The binder covers a stretch of target helix where charged side chains mix with alanine and leucine, along with the methionine-bearing loop that follows it and part of the N-terminal tail. This surface belongs to a DUF465 domain-containing protein from Rhodobacterales.

Target sequence: MTRTPHRLADDFPGHRERLADLRRTDAHLARLAAEYDALNERIHLSEINVMPLEDLEEVQCRKERAALKDAIYATLTRAPA

The starting design is an 89-residue minibinder that meets the target with its third and fourth helices.

Starting sequence: SLEEELSALIEKIVLELAEKQKDQKAIEIYENEGKGSPPPERAEKILLRLLVYVRNIDDEDIREEYVKLVKEAFQILREIKEAAKAANQ

This is the structural model for those sequences.
Amino acid sequence: MTRTPHRLADDFPGHRERLADLRRTDAHLARLAAEYDALNERIHLSEINVMPLEDLEEVQCRKERAALKDAIYATLTRAPA
Amino acid sequence: SLEEELSALIEKIVLELAEKQKDQKAIEIYENEGKGSPPPERAEKILLRLLVYVRNIDDEDIREEYVKLVKEAFQILREIKEAAKAANQ
Repeated sequence: MTRTPHRLADDFPGHRERLADLRRTDAHLARLAAEYDALNERIHLSEINVMPLEDLEEVQCRKERAALKDAIYATLTRAPA
Repeated sequence: SLEEELSALIEKIVLELAEKQKDQKAIEIYENEGKGSPPPERAEKILLRLLVYVRNIDDEDIREEYVKLVKEAFQILREIKEAAKAANQ
């Protein structure tokens, strides 16, 4: 069975434990990760033609996914106190 | 109607998941978006959150079954949106 590509844990293999911890303890990161997960599933549905996005919507969704990934990475690599 | 089919399928998914997983997460997803039978834009939000939830279920048989059902619900939603576009012609 093929899983959804671009899952957060797979994109940050050196940070899996910190990602899991921050999803539980940091409301800002939890919100960003939830937004990423939902958007990523929406893009996947378009890629498999279950619910296609129009061309401009697809471009915008992919840009937004990349921006969410960057924001999550910045949080993951910020020095904890 | 397609809207009734969509609403019925979403309710089926939510109630069956709540029973099989023995938690309230699917019900919370459904209720967090509002009360009553969801219109198409609210249904889309519910289905995306259900899909994320279902992807993380450990039991492979349950996961595969409910991923399929959520995708079927998205196909009904797609038909509703396509019918609405045609009616605007």

All structures and binding outcomes here come from computed models of the complex, and none was measured. Each round mutates the running best, initially the starting design, and is compared with it. Mutations carry forward only when the variant is predicted to bind better.

## Round 1: R63->V + K85->N

On binder helix 4, R63 lies near the like-charged target R3, and K85 forms a salt bridge with target E54. Might the R63->V + K85->N variant be expected to bind more poorly?

Yes, poorer binding is expected. Neither new residue keeps a steady contact, and losing the salt bridge probably costs more than easing the repulsion gains.

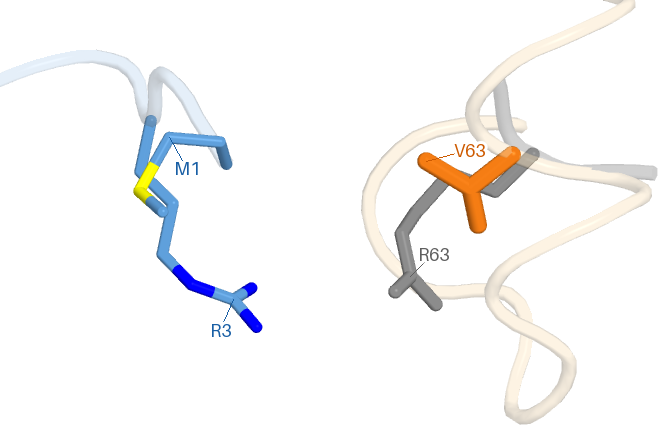
R63->V near target M1 and R3, with the old side chain gray, the new one orange and target residues blue. The close-ups each come from a single predicted structure, whose polar contacts are dashed; the text goes by what most predictions agree on, which may be fewer bonds.

## Round 2: V52->I

V52, on binder helix 3, rests against target D37. If the V52->I variant were made, would it lose grip on the target?

Yes, its predicted grip would loosen. Isoleucine reaches target A38 as well as D37, so lost contact is not the explanation. The space may simply suit a smaller side chain.

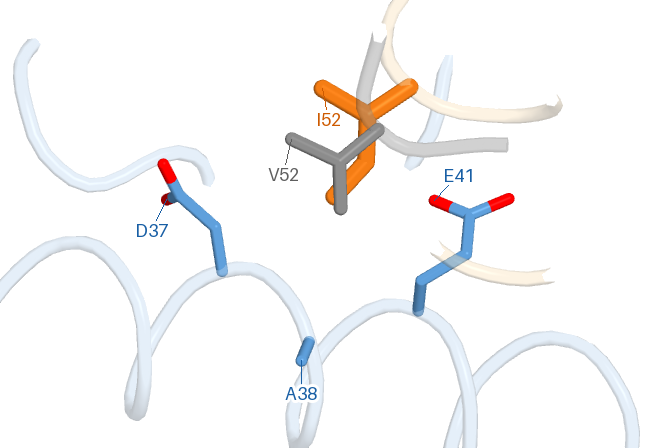
V52->I beside target D37, A38 and E41.

## Round 3: E44->Q + L48->D + N56->D

Along binder helix 3, E44 pairs with target R42 and touches target M51, L48 lies against target E41 and R42, and N56 hydrogen-bonds to target R7. True or false: E44->Q + L48->D + N56->D makes a weaker binder?

True, it is predicted to be far weaker, and the model finds no reliable placement for it. An aspartate beside target E41 plausibly replaces packing with repulsion, though any of the mutations could contribute.

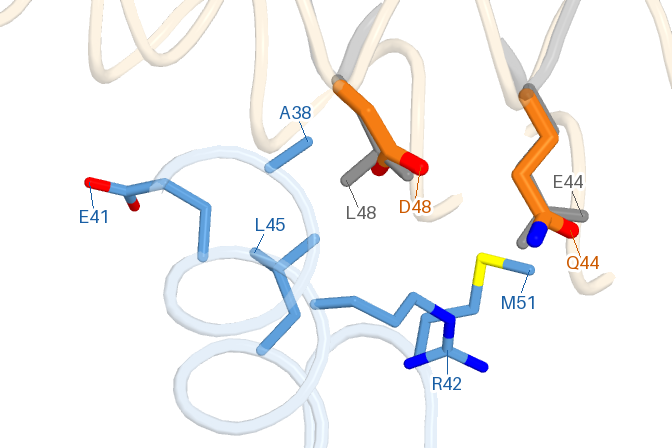
L48->D and E44->Q laid onto the earlier pose, near target E41, R42 and M51.

## Round 4: E64->I + R78->W

On binder helix 4, E64 has no lasting contact, while R78 hydrogen-bonds to the backbone of target N49 and lies against target M51 and P52. Might E64->I + R78->W be expected to weaken binding?

Yes, weaker binding is expected. I64 touches target M1, and W78 keeps the loop packing but drops the hydrogen bond. That bond may be worth more than the added nonpolar surface.

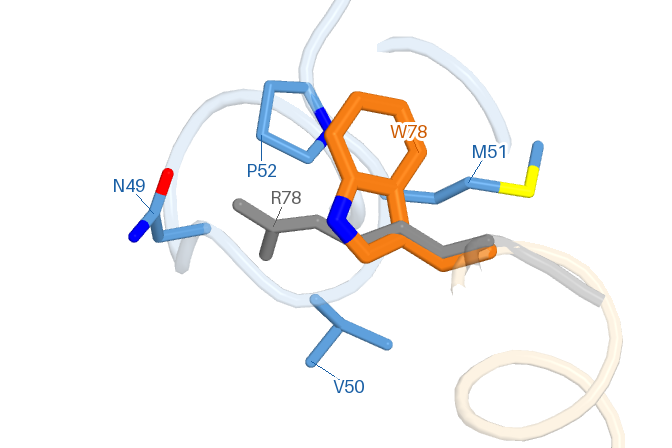
R78->W beside target N49, V50, M51 and P52.

## Round 5: V52->Q

Binder V52 offers target D37 a short, branched, nonpolar side chain. If the V52->Q variant were made, would it lose grip?

Yes, its modelled grip would loosen greatly, leaving no trustworthy bound arrangement. Glutamine is longer and polar, and probably fits badly where the two helices come close.

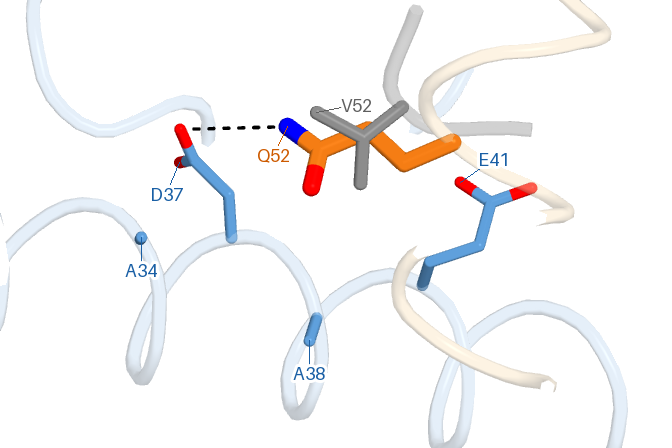
V52->Q near target A34, D37, A38 and E41.

## Round 6: R49->F

R49 sits on binder helix 3 without consistently touching the target. True or false: R49->F makes a weaker binder?

False, it is predicted to be stronger and becomes the running best. F49 lies across target R31, A34 and A38. Binder E33 also gains a salt bridge with target R31, and binder R78 a hydrogen bond to the backbone of target V50. The small alanines likely offer a shallow nonpolar bed for the ring, whereas arginine may have been repelled by target R31.

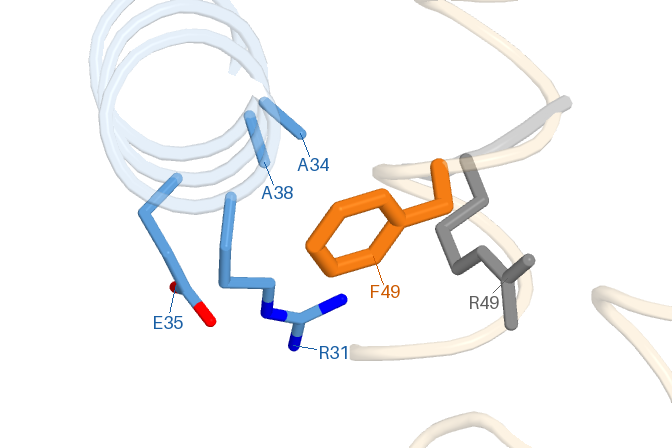
R49->F beside target R31, A34, E35 and A38.

## Round 7: L48->I + F49->R + F74->V

Binder L48 touches target E41 and R42, F49 covers target R31, A34 and A38, and F74 on helix 4 meets target L45 and M51. Might the L48->I + F49->R + F74->V variant bind more poorly?

Yes, poorer binding is expected. I48 meets target A38 and R42, V74 meets target V50 and M51, and R49 finds no stable partner. Binder E33 loses its salt bridge too. Undoing the previous gain probably explains part of the decline.

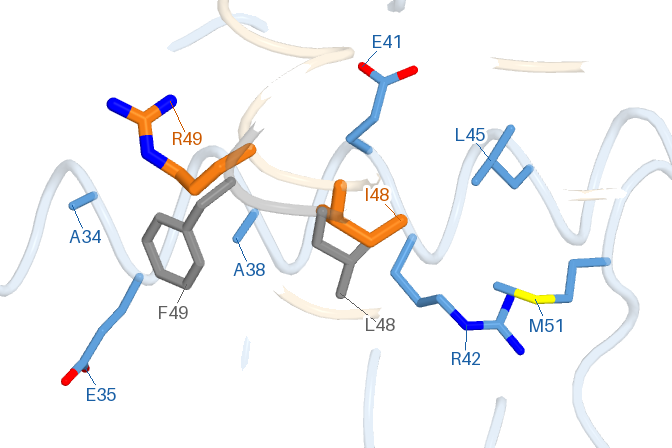
L48->I and F49->R near target A34, A38, E41 and R42.

## Round 8: E44->R + R78->H

Binder E44 pairs with target R42 and touches target M51, while binder R78 holds the target loop from N49 to P52. If E44->R + R78->H were made, would the binder lose grip?

Yes, its computed grip would loosen. The binder shifts, with R44 pairing with target E64, and H78 touching target E54 and hydrogen-bonding to target E57. A positive charge facing target R42 and the loss of the loop bonds may both encourage the move.

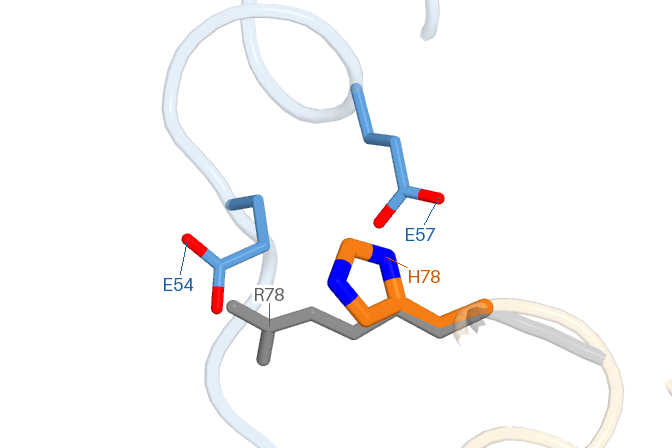
R78->H near target E54 and E57, with the old binder laid onto the new pose.

## Round 9: V52->H + R78->L

Binder V52 now sits against target D37 and A38, and binder R78 bonds to the backbone of target N49 and V50. True or false: V52->H + R78->L weakens binding?

True, predicted binding is far weaker. H52 meets target D37 and E41, while L78 only grazes target V50 and M51. Histidine may be too bulky, in keeping with the other valine replacements, and a leucine side chain cannot hydrogen-bond to the loop.

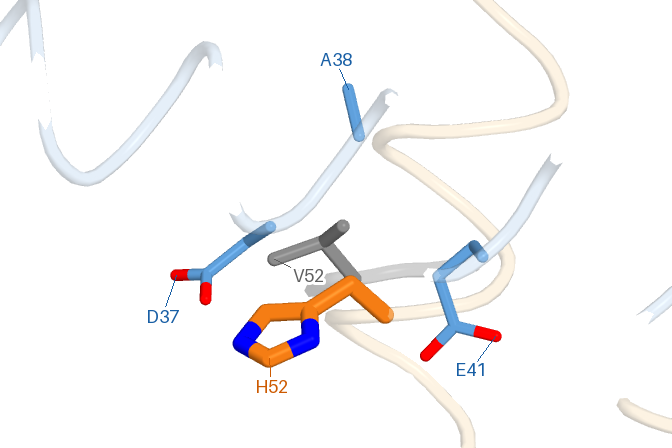
V52->H beside target D37, A38 and E41.

## Round 10: L51->Q + F74->Y

L51 on binder helix 3 contacts target E41 and L45, and binder F74 contacts target L45 and M51. Might L51->Q + F74->Y be expected to give poorer binding?

Yes, the prediction is poorer. The binder repositions, Q51 bonding to the backbone of target A38 and Y74 meeting target R42 and M51, while binder E44 loses its salt bridge. Polar groups probably suit the greasy patch around target L45 less well.

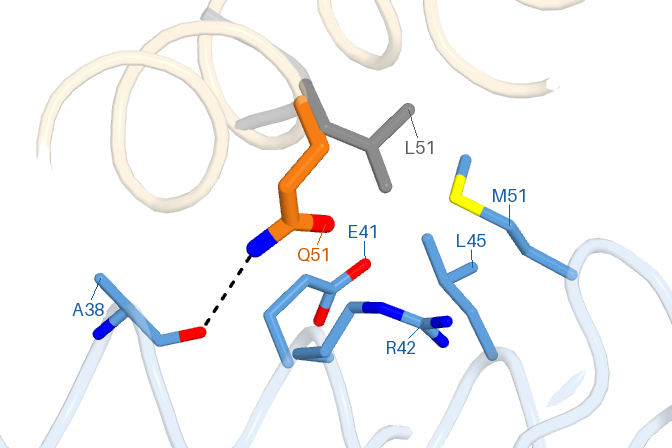
L51->Q near target A38, E41, R42 and L45, with the old binder laid onto the new pose.

## Round 11: E11->K + K81->I

E11 on binder helix 1 has no regular target partner, and K81 on helix 4 leans on target M51. If the E11->K + K81->I variant were made, would it lose grip?

No, its predicted grip would tighten, and both mutations join the running best. K11 stays off the interface, I81 only brushes target M51, and some contacts elsewhere disappear, including that of binder L77 with target M51. The contacts do not explain this gain.

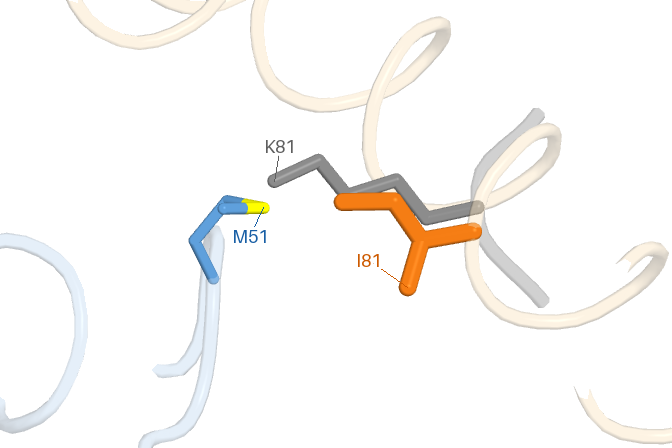
K81->I beside target M51.

## Round 12: E44->P

Binder E44, early in helix 3, forms a salt bridge with target R42. True or false: E44->P makes a weaker binder?

True, it is modelled as far weaker. P44 makes no lasting contact, and binder F49 slips off target R31 and E35. Proline removes the charge and lacks a backbone amide hydrogen, so it may also disturb the helix.

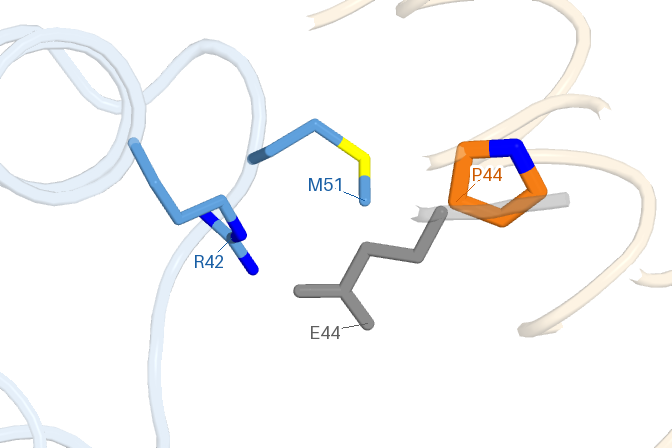
E44->P near target R42 and M51.

## Round 13: E44->Q + Q75->L + R78->W

Binder E44 pairs with target R42, Q75 on helix 4 skims target V50, and R78 bonds to target N49 while touching target M51 and P52. Might the E44->Q + Q75->L + R78->W variant bind more poorly?

Yes, poorer binding is expected. Q44 touches target M51, L75 meets target V50, and W78 covers target M51 and P52. This packing apparently fails to repay the lost salt bridge and backbone hydrogen bond.

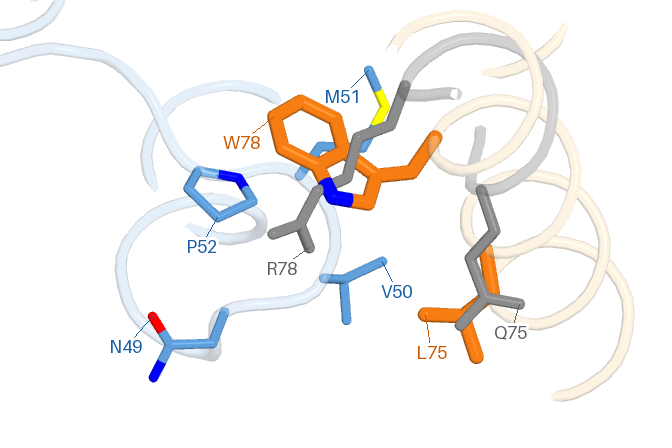
R78->W and Q75->L beside target N49, V50, M51 and P52.

## Round 14: F49->S + L51->R + R63->K

Binder F49 covers target R31, A34, E35 and A38, L51 meets target E41 and L45, and R63 has no steady partner. If F49->S + L51->R + R63->K were made, would the binder lose grip?

Yes, its predicted grip would loosen sharply, and no dependable complex emerges. Removing the ring and placing a charge near target L45 are likelier causes than the conservative lysine, although their effects cannot be separated.

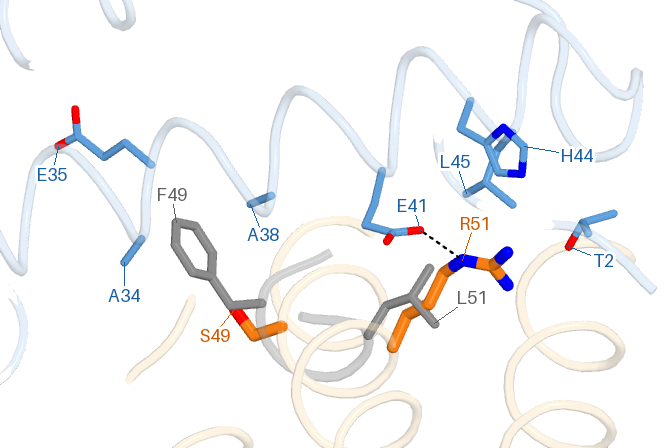
L51->R and F49->S near target A34, A38, E41 and L45.

## Round 15: Q75->R

Binder Q75 makes only glancing contact with target V50. True or false: Q75->R weakens binding?

True, computed binding is weaker. R75 settles against target V50, but binder F49 loses target R31 and E35, and binder R55 approaches the like-charged target R7. These distant changes may outweigh the local gain.

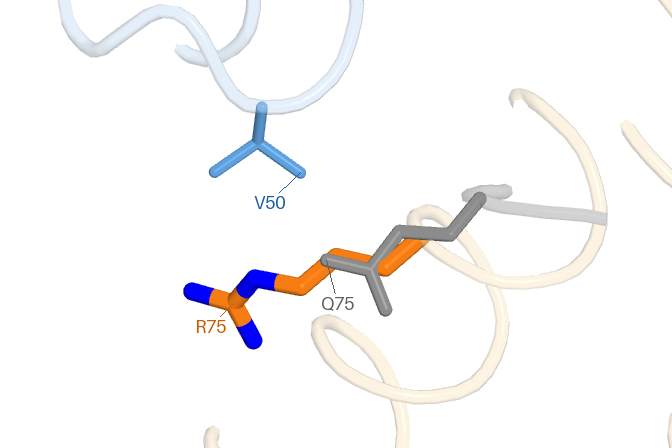
Q75->R beside target V50.

## Round 16: S37->L + Q75->R + E79->K

Neither S37, in a binder loop, nor E79, on binder helix 4, steadily touches the target, and Q75 just reaches target V50. Might the S37->L + Q75->R + E79->K variant be expected to bind more poorly?

No, it is expected to bind better and becomes the running best. R75 rests on target V50, binder N56 regains its bond to target R7, and binder L77 returns to target M51. Since Q75->R alone fares worse, L37, K79 or both seem to help indirectly, as neither makes a steady contact.

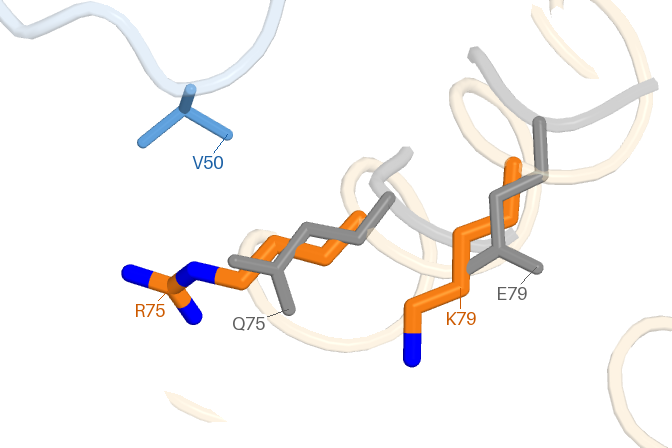
Q75->R and E79->K shown with target V50.

## Round 17: R78->T

Binder R78 hydrogen-bonds to the backbone of target N49 and lies against target P52. If the R78->T variant were made, would it lose grip?

Yes, its modelled grip would loosen. T78 bonds to the backbone of target V50 instead, and binder N56 loses target R7. Arginine probably combines reach, packing and hydrogen bonding in a way that threonine cannot.

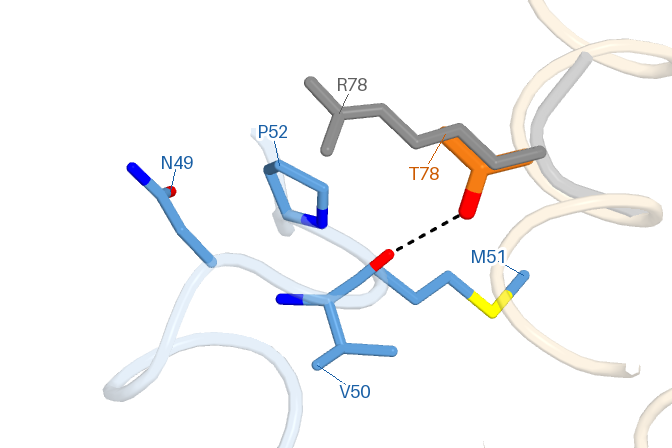
R78->T beside target N49, V50, M51 and P52.

## What this target wants

The best design overall comes from round 16. It carries E11->K + S37->L + R49->F + Q75->R + E79->K + K81->I and is predicted to bind far better than the start, with a confidently modelled interface.

Final sequence: SLEEELSALIKKIVLELAEKQKDQKAIEIYENEGKGLPPPERAEKILLFLLVYVRNIDDEDIREEYVKLVKEAFRILRKIIEAAKAANQ

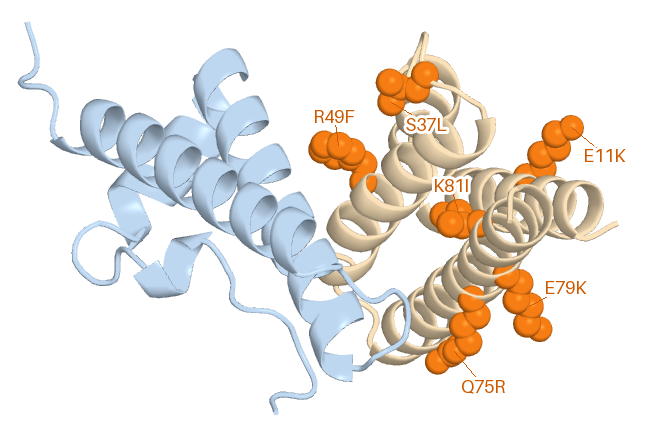
The final complex, with the target pale blue, the binder pale orange and side chains that differ from the start as orange spheres.

The predictions favor a nonpolar face on binder helix 3: an aromatic ring at 49 over target A34 and A38, a compact valine at 52, and leucines at 48 and 51 against target E41, R42 and L45. R49->F is the only gain traced to a single mutation. On binder helix 4, F74 and L77 extend this face over target M51, and the favored residue at 78 is arginine, which reaches the backbone of target N49.

Around that core, the models favor complementary charges, pairing binder E33, E44, R55 and K85 with target R31, R42, E41 and E54, respectively. They disfavor larger residues at binder position 52, proline at 44 and threonine at 78. Combined mutations also suggest avoiding polar or charged replacements for the binder's interface leucines, and trading its salt bridges or loop hydrogen bond for extra nonpolar contact.